The binder covered a face of the DUF6916 domain-containing protein from Betaproteobacteria that is built mainly of β-strands, with loops along its edges. All structures and binding effects described here are model predictions, not experimental findings.

Target sequence: MNVPSQAQLNDTLGQTYRLVLPWGESMPVELVRVSSGVPMNTRYCCYAAEFALPAGTQLGQAVYTLAPPAPGGDALSWPLLLTPIGPAEDGPVLMEAVFHYPVPQVQAESAGA

Starting binder, a 76-residue minibinder: SRLKAALKRLLGPKATPELLRDIAQLKSKFDSMKAVGPLSPEEVKKIKRQFNYLLKMYGAPPKYYDKLFEVFIKDN

Backbone model:
């Protein structure tokens, strides 16, 4: 499973990620919020990340490729569904990714495909 | 689906194939979130904002948003 961890997202809060559009063009996006969900049990992680688009930019919902800030960004790009959230009054458009995965801790009970 | 039918009925020509695809994709996201845990009120509110924003991007009249979201939430 190739997704950013909640810890990685928290560690890079406020930093610039690279968003690759489906047609290959890329743009800078800022990680502005990381939030925890309400997990069903201790074997699952539920978290979300919100990314701010550049001022004046609108994007639709799609699967985009997201690359973390350097260093190591090239090897860790992720295809993620991002959904636009309507902007606050004068704020940028925010894009949300959500994550719900089995916890990959020591002896995770659901070690499957 | 009931959601697809409601979109076509209430929005008419604004229920383009692109809107229907985007709404179906958001529904799949919502269903996946529900499958692994209960949604907090804040998560439901954010899904509603995302739903309304997609409708707005396609020019849907705001007077239908709440009714369509009720259908979205209840759709199997």
């Amino acid at each position: 499973m190739n997704v950013p961890s909640q810890a990685q997202l928290n560690d890079t809060l406020g930093q610039t990620y690279r968003l690759v559009l489906p047609w290959g063009e890329s743009m800078p996006v800022e990680l502005v919020r990381v939030s925890s969900g309400v997990p069903m049990n201790t074997r699952y992680c539920c978290y979300a990340a919100e990314f701010a688009l550049p001022a004046g930019t609108q994007l639709g919902q799609a699967v985009y490729t997201l690359a973390p800030p350097a260093p190591g960004g090239d090897a860790l790009s992720w295809p993620l569904l991002l959904t636009p959230i309507g902007p606050a009054e004068d704020g940028p458009v925010l894009m949300e990714a959500v994550f719900h995965y089995p916890v990959p801790q020591v002896q995770a009970e659901s070690a499957g495909a | 689906s009931r959601l697809k039918a409601a979109l076509k009925r209430l929005l008419g020509p604004k229920a383009t194939p692109e809107l229907l695809r985007d709404i179906a994709q958001l529904k799949s996201k919502f269903d996946s979130m529900k499958a692994v845990g209960p949604l907090s009120p804040e998560e439901v509110k954010k899904i509603k904002r995302q739903f309304n924003y997609l409708l707005k991007m396609y020019g849907a009249p705001p007077k239908y948003y709440d009714k369509l979201f009720e259908v979205f939430i209840k759709d199997n």

Two binder helices lay across this face. From helix 2, Asp22 and Gln25 hydrogen-bonded to target Gln61, Lys29 paired with target Glu96, and Met33 and Val36 rested around target His100. From helix 3, Lys46 formed salt bridges with target Glu50 and Glu96, while Arg49, Gln50 and Tyr53 covered the target's Thr83–Gly86 stretch. The mutations below are all in the binder, and this design was the first lead.

## Mutant 1

Once Asp22→Glu/Glu43→Val/Arg49→Lys was made, the predicted interaction was severely undermined. Asp22 had bonded through its backbone to target Gln61, and Arg49 had leaned on target Ile85. Both replacements kept their charge, yet the mutant could not be placed reliably, and the old contacts did not explain why.

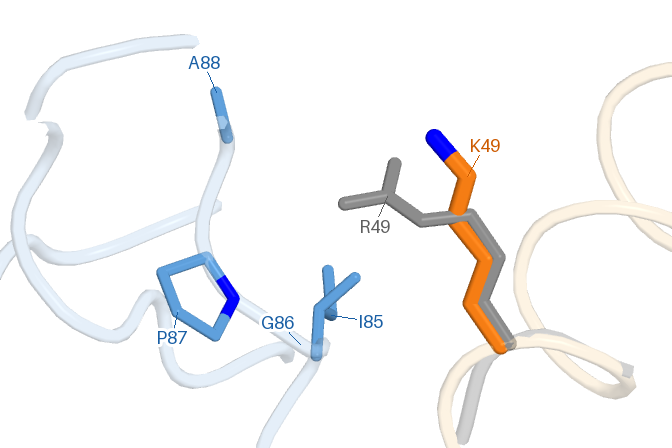
Arg49→Lys overlaid on the earlier pose near target Ile85 and Gly86, with the old side chain gray, the new one orange and target residues blue. Dashes in these pictures mark polar contacts in a single prediction; some don't hold up in repeat predictions, and the text doesn't count them.

## Mutant 2

The modelled interface after Arg21→Ala/Met33→Leu/Ser40→Pro was far less stable, with no dependable pose. Only Met33, against target Val98 and His100, had been firmly engaged. Arg21 lay off the interface and loop residue Ser40 grazed target Val38, so no culprit stood out.

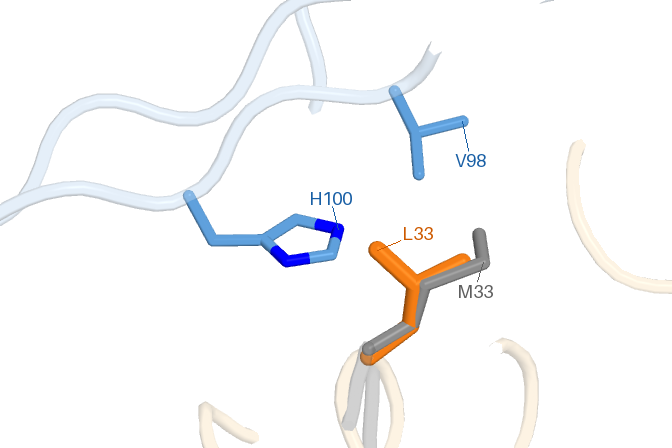
Met33→Leu overlaid on the earlier pose beside target Val98 and His100.

## Mutant 3

With Lys29→Val/Val36→Ser/Pro38→Leu, the binder was expected to bind much less tightly. Its position became uncertain. Valine could not reproduce Lys29's polar bonds to target Thr83 and Glu96, and serine offered less nonpolar surface to target Tyr44, Cys46 and His100; either may have mattered.

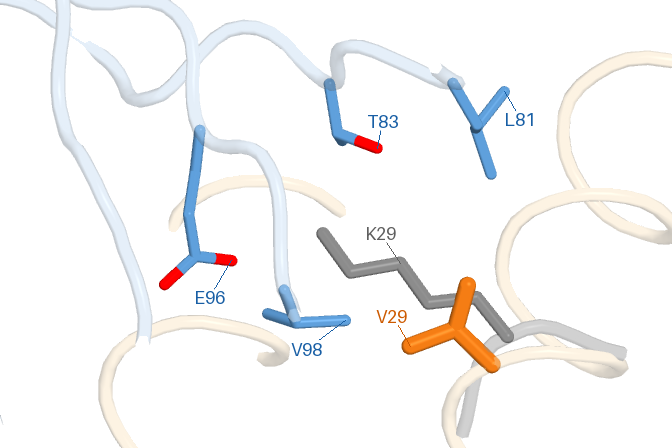
Lys29→Val overlaid on the earlier pose among target Leu81, Thr83, Glu96 and Val98.

## Mutant 4

For Leu26→Lys/Tyr53→Trp/Leu54→Tyr, the computed verdict was strongly destabilizing. Both leucines had sat close to target Gln61, and Tyr53 against target Pro84 and Gly86. No convincing complex emerged, perhaps because larger rings and a new charge disturbed the helices.

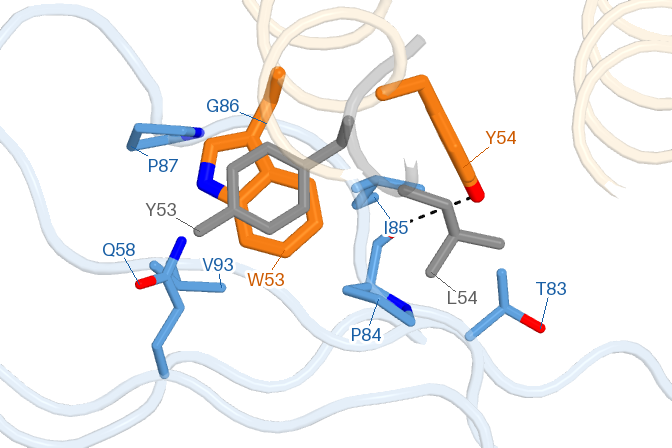
Tyr53→Trp/Leu54→Tyr beside target Thr83, Pro84, Ile85 and Gly86.

## Mutant 5

Once Leu26→Lys/Gly37→Asn/Leu54→Met was introduced, predicted binding fell sharply. Again there was no trustworthy pose, although all three positions had only brushed the target. Losing Leu26 or the flexible loop glycine might have affected the binder's own shape.

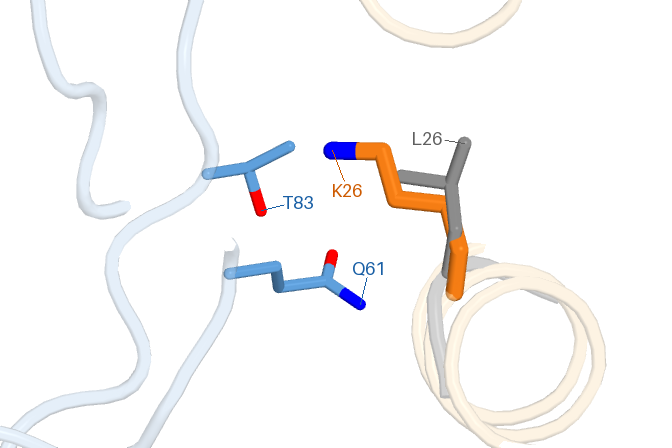
Leu26→Lys overlaid on the earlier pose near target Gln61 and Thr83.

## Mutant 6

The modelled interface after Lys8→Ile/Met33→Leu/Glu43→Met was far more stable, and this became the current lead. Glu43 had hardly reached the target, whereas Met43 settled against target Cys46 and Val98, a nonpolar patch that plausibly suited it better. Leu33 kept the contacts with target Val98 and His100 and added a backbone hydrogen bond to the latter. Ile8, in helix 1, stayed off the interface.

The pose also shifted: binder Val36 reached target Tyr101 and Pro102, and Lys29 traded its bonds to target Thr83 and Glu96 for one to the Val98 backbone. Since Leu33 also appeared in mutant 2, it was no guarantee of improvement by itself.

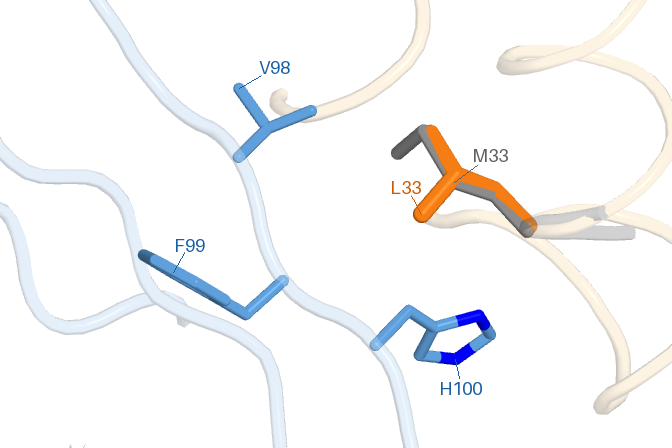
Met33→Leu beside target Val98, Phe99 and His100, with the old binder overlaid on the new pose.

## Mutant 7

With Glu42→Ser/Met43→Ala/Met57→Asn, the binder was expected to bind far less tightly, and it found no reliable placement. These helix 3 mutations removed the methionines lying against target Cys46, Val98 and Pro84, so lost hydrophobic contact was a likely cause.

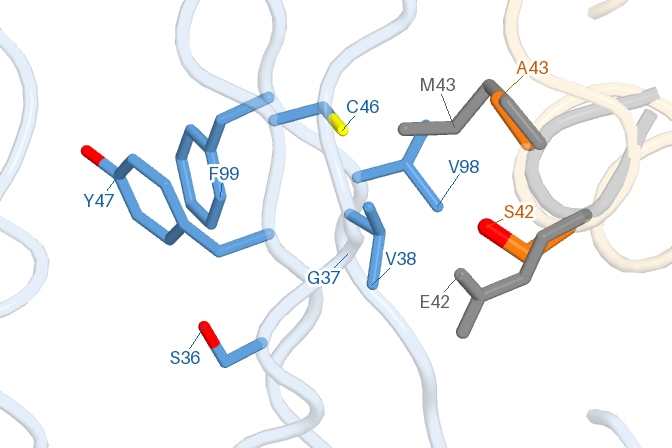
Glu42→Ser/Met43→Ala overlaid on the earlier pose near target Gly37, Val38, Cys46 and Val98.

## Mutant 8

For Lys46→Ser/Gln50→Asn/Leu54→Phe, the prediction was a large loss of binding. Asn50 kept the hydrogen bond to target Glu96, and Phe54 added contact with target Pro84. Ser46, however, was short and uncharged, and gave up the salt bridge to Glu96 along with contacts to target Ala48 and Val98, probably the costlier change.

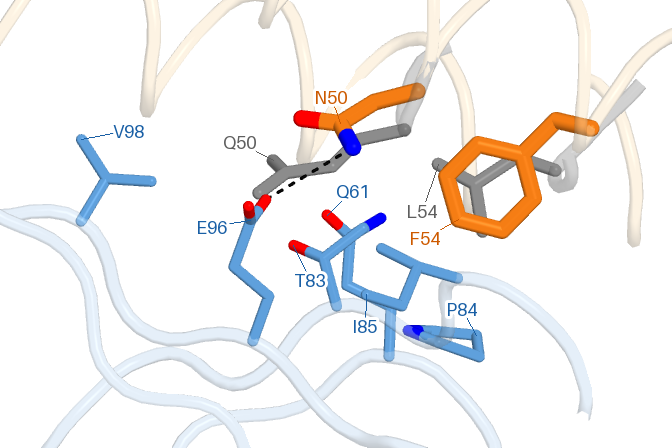
Gln50→Asn/Leu54→Phe near target Gln61, Thr83, Pro84 and Glu96.

## Mutant 9

Once Arg2→Met/Lys4→Arg/Ser40→Pro was made, the predicted interaction was strengthened, and all three were carried into the current lead. The helix 1 positions made no lasting target contact. Ser40 had touched target Met40, while Pro40 nestled against target Val38 and Cys46. Binder Met43 also gained target Ser36 and Tyr47, and Lys46 paired with target Glu50. Proline may have steadied the loop before helix 3, though mutant 2 suggested that any benefit depended on context.

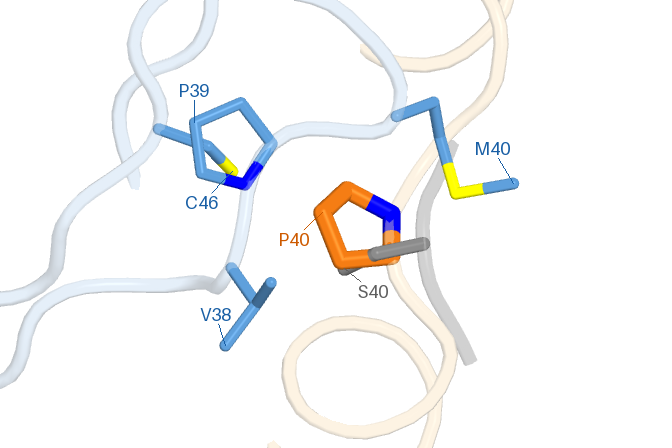
Ser40→Pro beside target Val38, Pro39, Met40 and Cys46.

## Mutant 10

The computed interface after Ala15→Gly/Val36→Ala/Pro40→Asp was much less stable. Ala36 still touched target His100 but no longer reached Tyr44, Tyr101 or Pro102. Asp40 bonded to the target's Val38 backbone but left Cys46, and Gly15 stayed off the interface. A new hydrogen bond apparently could not replace the nonpolar contacts.

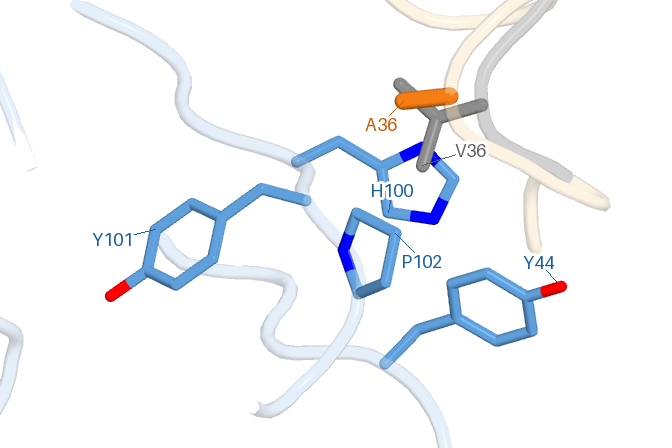
Val36→Ala facing target Tyr44, His100, Tyr101 and Pro102.

## Mutant 11

With Leu33→Met/Pro40→Ser/Met43→Glu, the binder was expected to bind much less tightly. These restored the starting residues, and the pose shifted. Met33 lost target Phe99 and the backbone bond to His100, Ser40 disengaged, and Glu43 merely skimmed target Gly37. Because the helix 1 mutations remained, the earlier gains seemed to depend on this trio as a group.

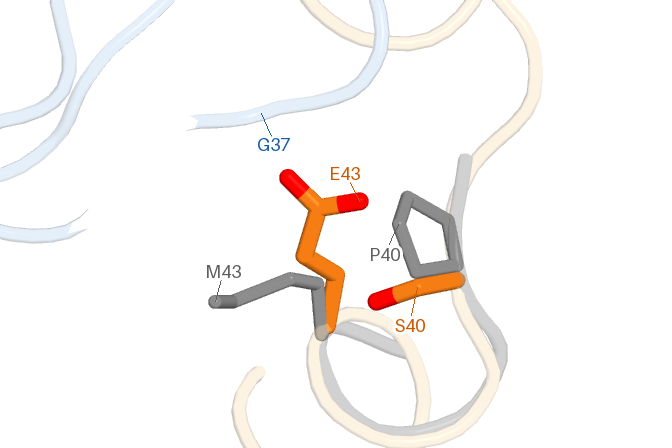
Pro40→Ser/Met43→Glu near target Gly37, with the old binder overlaid on the new pose.

## Mutant 12

For Asp22→Arg/Glu42→Lys/Tyr53→Phe, the predicted verdict was destabilizing. Arg22 engaged target Gln61 more extensively, and Phe53 kept the tyrosine's contacts with target Pro84–Gly86. Lys42 bonded to the backbone of target Ser36 instead of Val38 and lost Gly37. These modest differences left the decline unexplained.

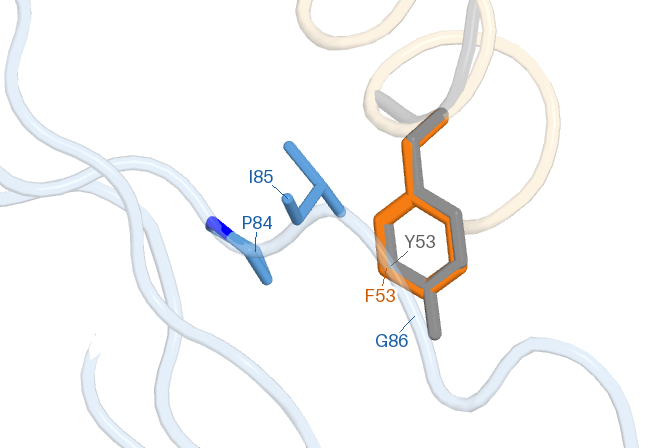
Tyr53→Phe against target Pro84, Ile85 and Gly86.

## Mutant 13

Once Asp22→Leu/Val36→Ser/Lys46→Phe was introduced, the modelled interaction was weakened. Leu22 preserved the backbone bond to target Gln61. Ser36 bonded to the target's His100 backbone but lost Tyr44, Tyr101 and Pro102. Phe46 lay against target Ser35, Ala48 and Val98, which may have partly offset losing the salt bridges to Glu50 and Glu96.

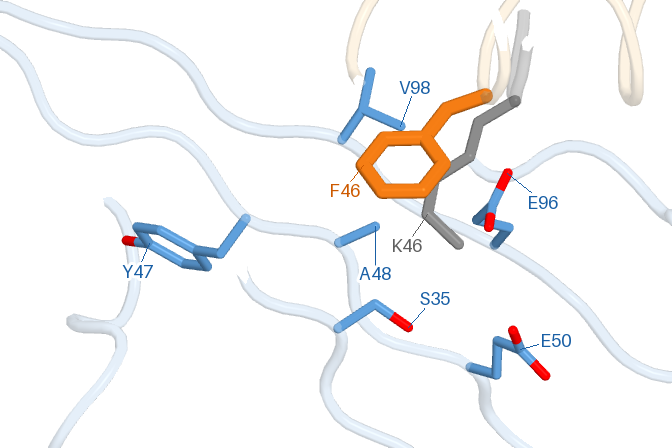
Lys46→Phe among target Ser35, Ala48, Glu50, Glu96 and Val98.

## Mutant 14

The predicted interface after Gln25→Ser/Leu26→Tyr/Gly37→His was far less stable, with no well-defined complex. Serine was probably too short to span target Gln61 and Leu81 as Gln25 had, and the two new rings may have crowded their surroundings.

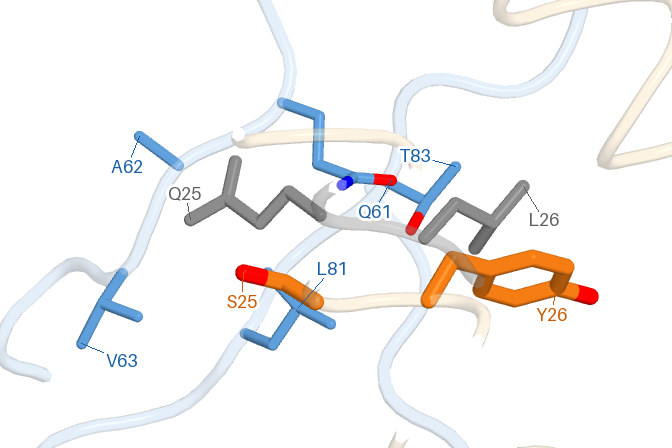
Gln25→Ser/Leu26→Tyr near target Gln61, Leu81 and Thr83.

## Mutant 15

With Gln25→Gly/Leu33→Ala/Pro41→Gly, the binder was expected to bind far more weakly. Gly25 lost the hydrogen bond to target Gln61. Ala33 retained its backbone bond to target His100 but no longer filled the space against Val98, Phe99 and His100. The glycines, including the noncontacting Gly41, may also have loosened the helices.

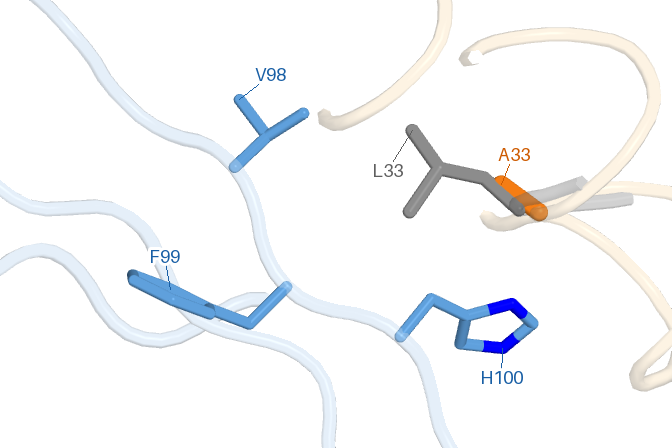
Leu33→Ala facing target Val98, Phe99 and His100.

## Mutant 16

For Val36→Asn/Arg49→Glu/Gln50→Asp, the computed verdict was strongly destabilizing, and no credible pose remained. In the current lead, Arg49 paired with target Glu50 and Glu96, and Gln50 bonded to Glu96. Acids there would likely be repelled, while Asn36 brought a polar group to a largely aromatic patch.

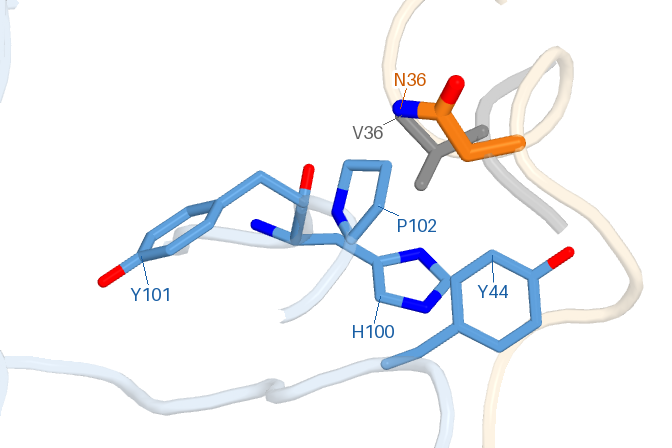
Val36→Asn overlaid on the earlier pose near target Tyr44, His100, Tyr101 and Pro102.

## Mutant 17

Once Leu26→Lys/Leu33→Gln/Lys46→Tyr was made, predicted binding dropped steeply. Lys26 gained hydrogen bonds to target Gln61 and Thr83, and Tyr46 gained one to target Ser35. But Gln33 lost target Val98 and Phe99, and the salt bridges from position 46 vanished, losses that seemingly outweighed the new bonds.

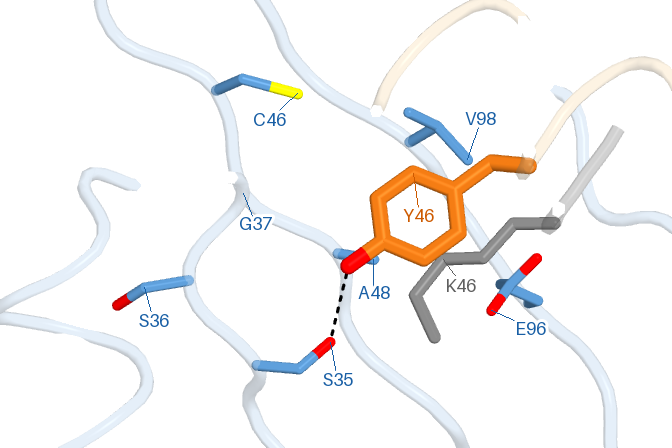
Lys46→Tyr among target Ser35, Ala48, Glu96 and Val98.

## Mutant 18

The modelled interface after Asp22→Asn/Gln25→Asn/Leu26→Gln was much less stable. Gln26 found a hydrogen bond to target Gln61, but both asparagines lost theirs. Farther away, binder Met43 left target Ser36 and Val98, suggesting that this end of helix 2 helped seat the whole binder.

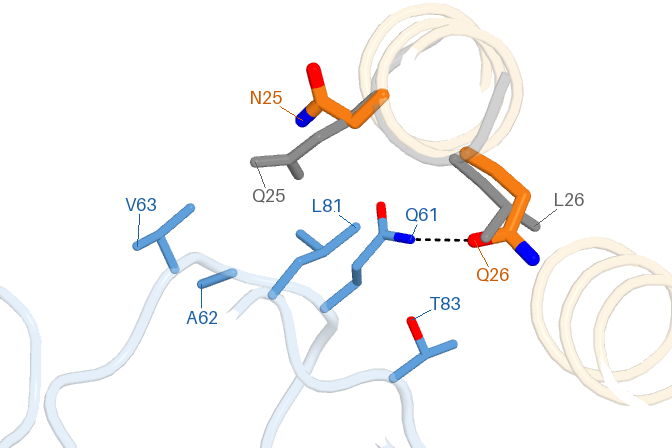
Gln25→Asn/Leu26→Gln near target Gln61, Leu81 and Thr83.

## Mutant 19

With Pro38→Thr/Leu39→Phe/Met43→Leu, the binder was expected to bind less tightly. In the loop, Thr38 drew back from target Met40, and Phe39 lost target His100. Leu43 kept target Cys46 and Val98 and gained His100, but missed Ser36 and Tyr47, perhaps lacking methionine's reach.

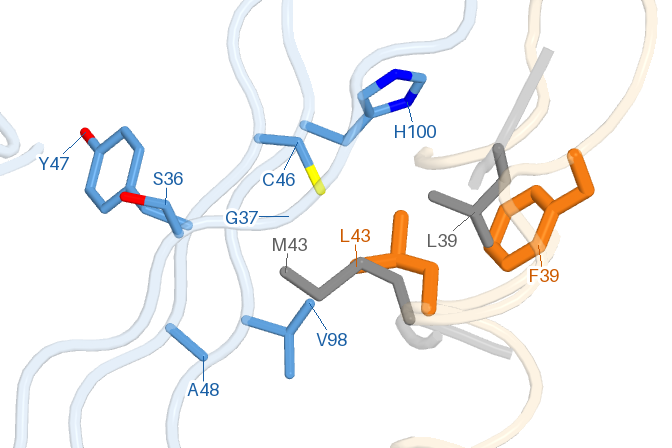
Leu39→Phe/Met43→Leu near target Ser36, Cys46, Tyr47, Val98 and His100.

## The design and its target

The best design overall was mutant 9, carrying Arg2→Met/Lys4→Arg/Lys8→Ile/Met33→Leu/Ser40→Pro/Glu43→Met. It had a confidently modelled interface and was predicted to bind far better than the starting binder.

Final sequence: SMLRAALIRLLGPKATPELLRDIAQLKSKFDSLKAVGPLPPEMVKKIKRQFNYLLKMYGAPPKYYDKLFEVFIKDN

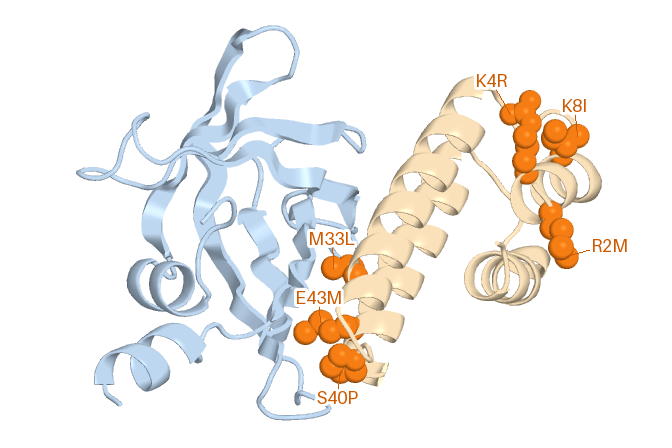
The final complex, with the target pale blue, the binder pale orange and side chains that differ from the start as orange spheres.

Mutations always came in threes, so preferences at single positions remain inferences. The predictions favored a nonpolar cluster on the binder: Leu33 against target Val98–His100, Val36 against target Tyr44 and His100–Pro102, Pro40 against target Val38 and Cys46, and a long, flexible Met43 reaching target Ser36, Cys46, Tyr47 and Val98.

Beside that cluster, they favored positive charge at binder positions 46 and 49, facing target Glu50 and Glu96, with Gln50 as a hydrogen-bond partner for Glu96. Binder Gln25 supplied a polar side chain long enough to reach target Gln61, and Tyr53 an aromatic cover for target Pro84–Gly86.

The predictions disfavored mutants that made the nonpolar cluster smaller or more polar, brought acids toward the target's glutamates, shortened Gln25, or replaced the binder's Leu26 or Gly37. New hydrogen bonds did not rescue designs that had given up hydrophobic contact or salt bridges.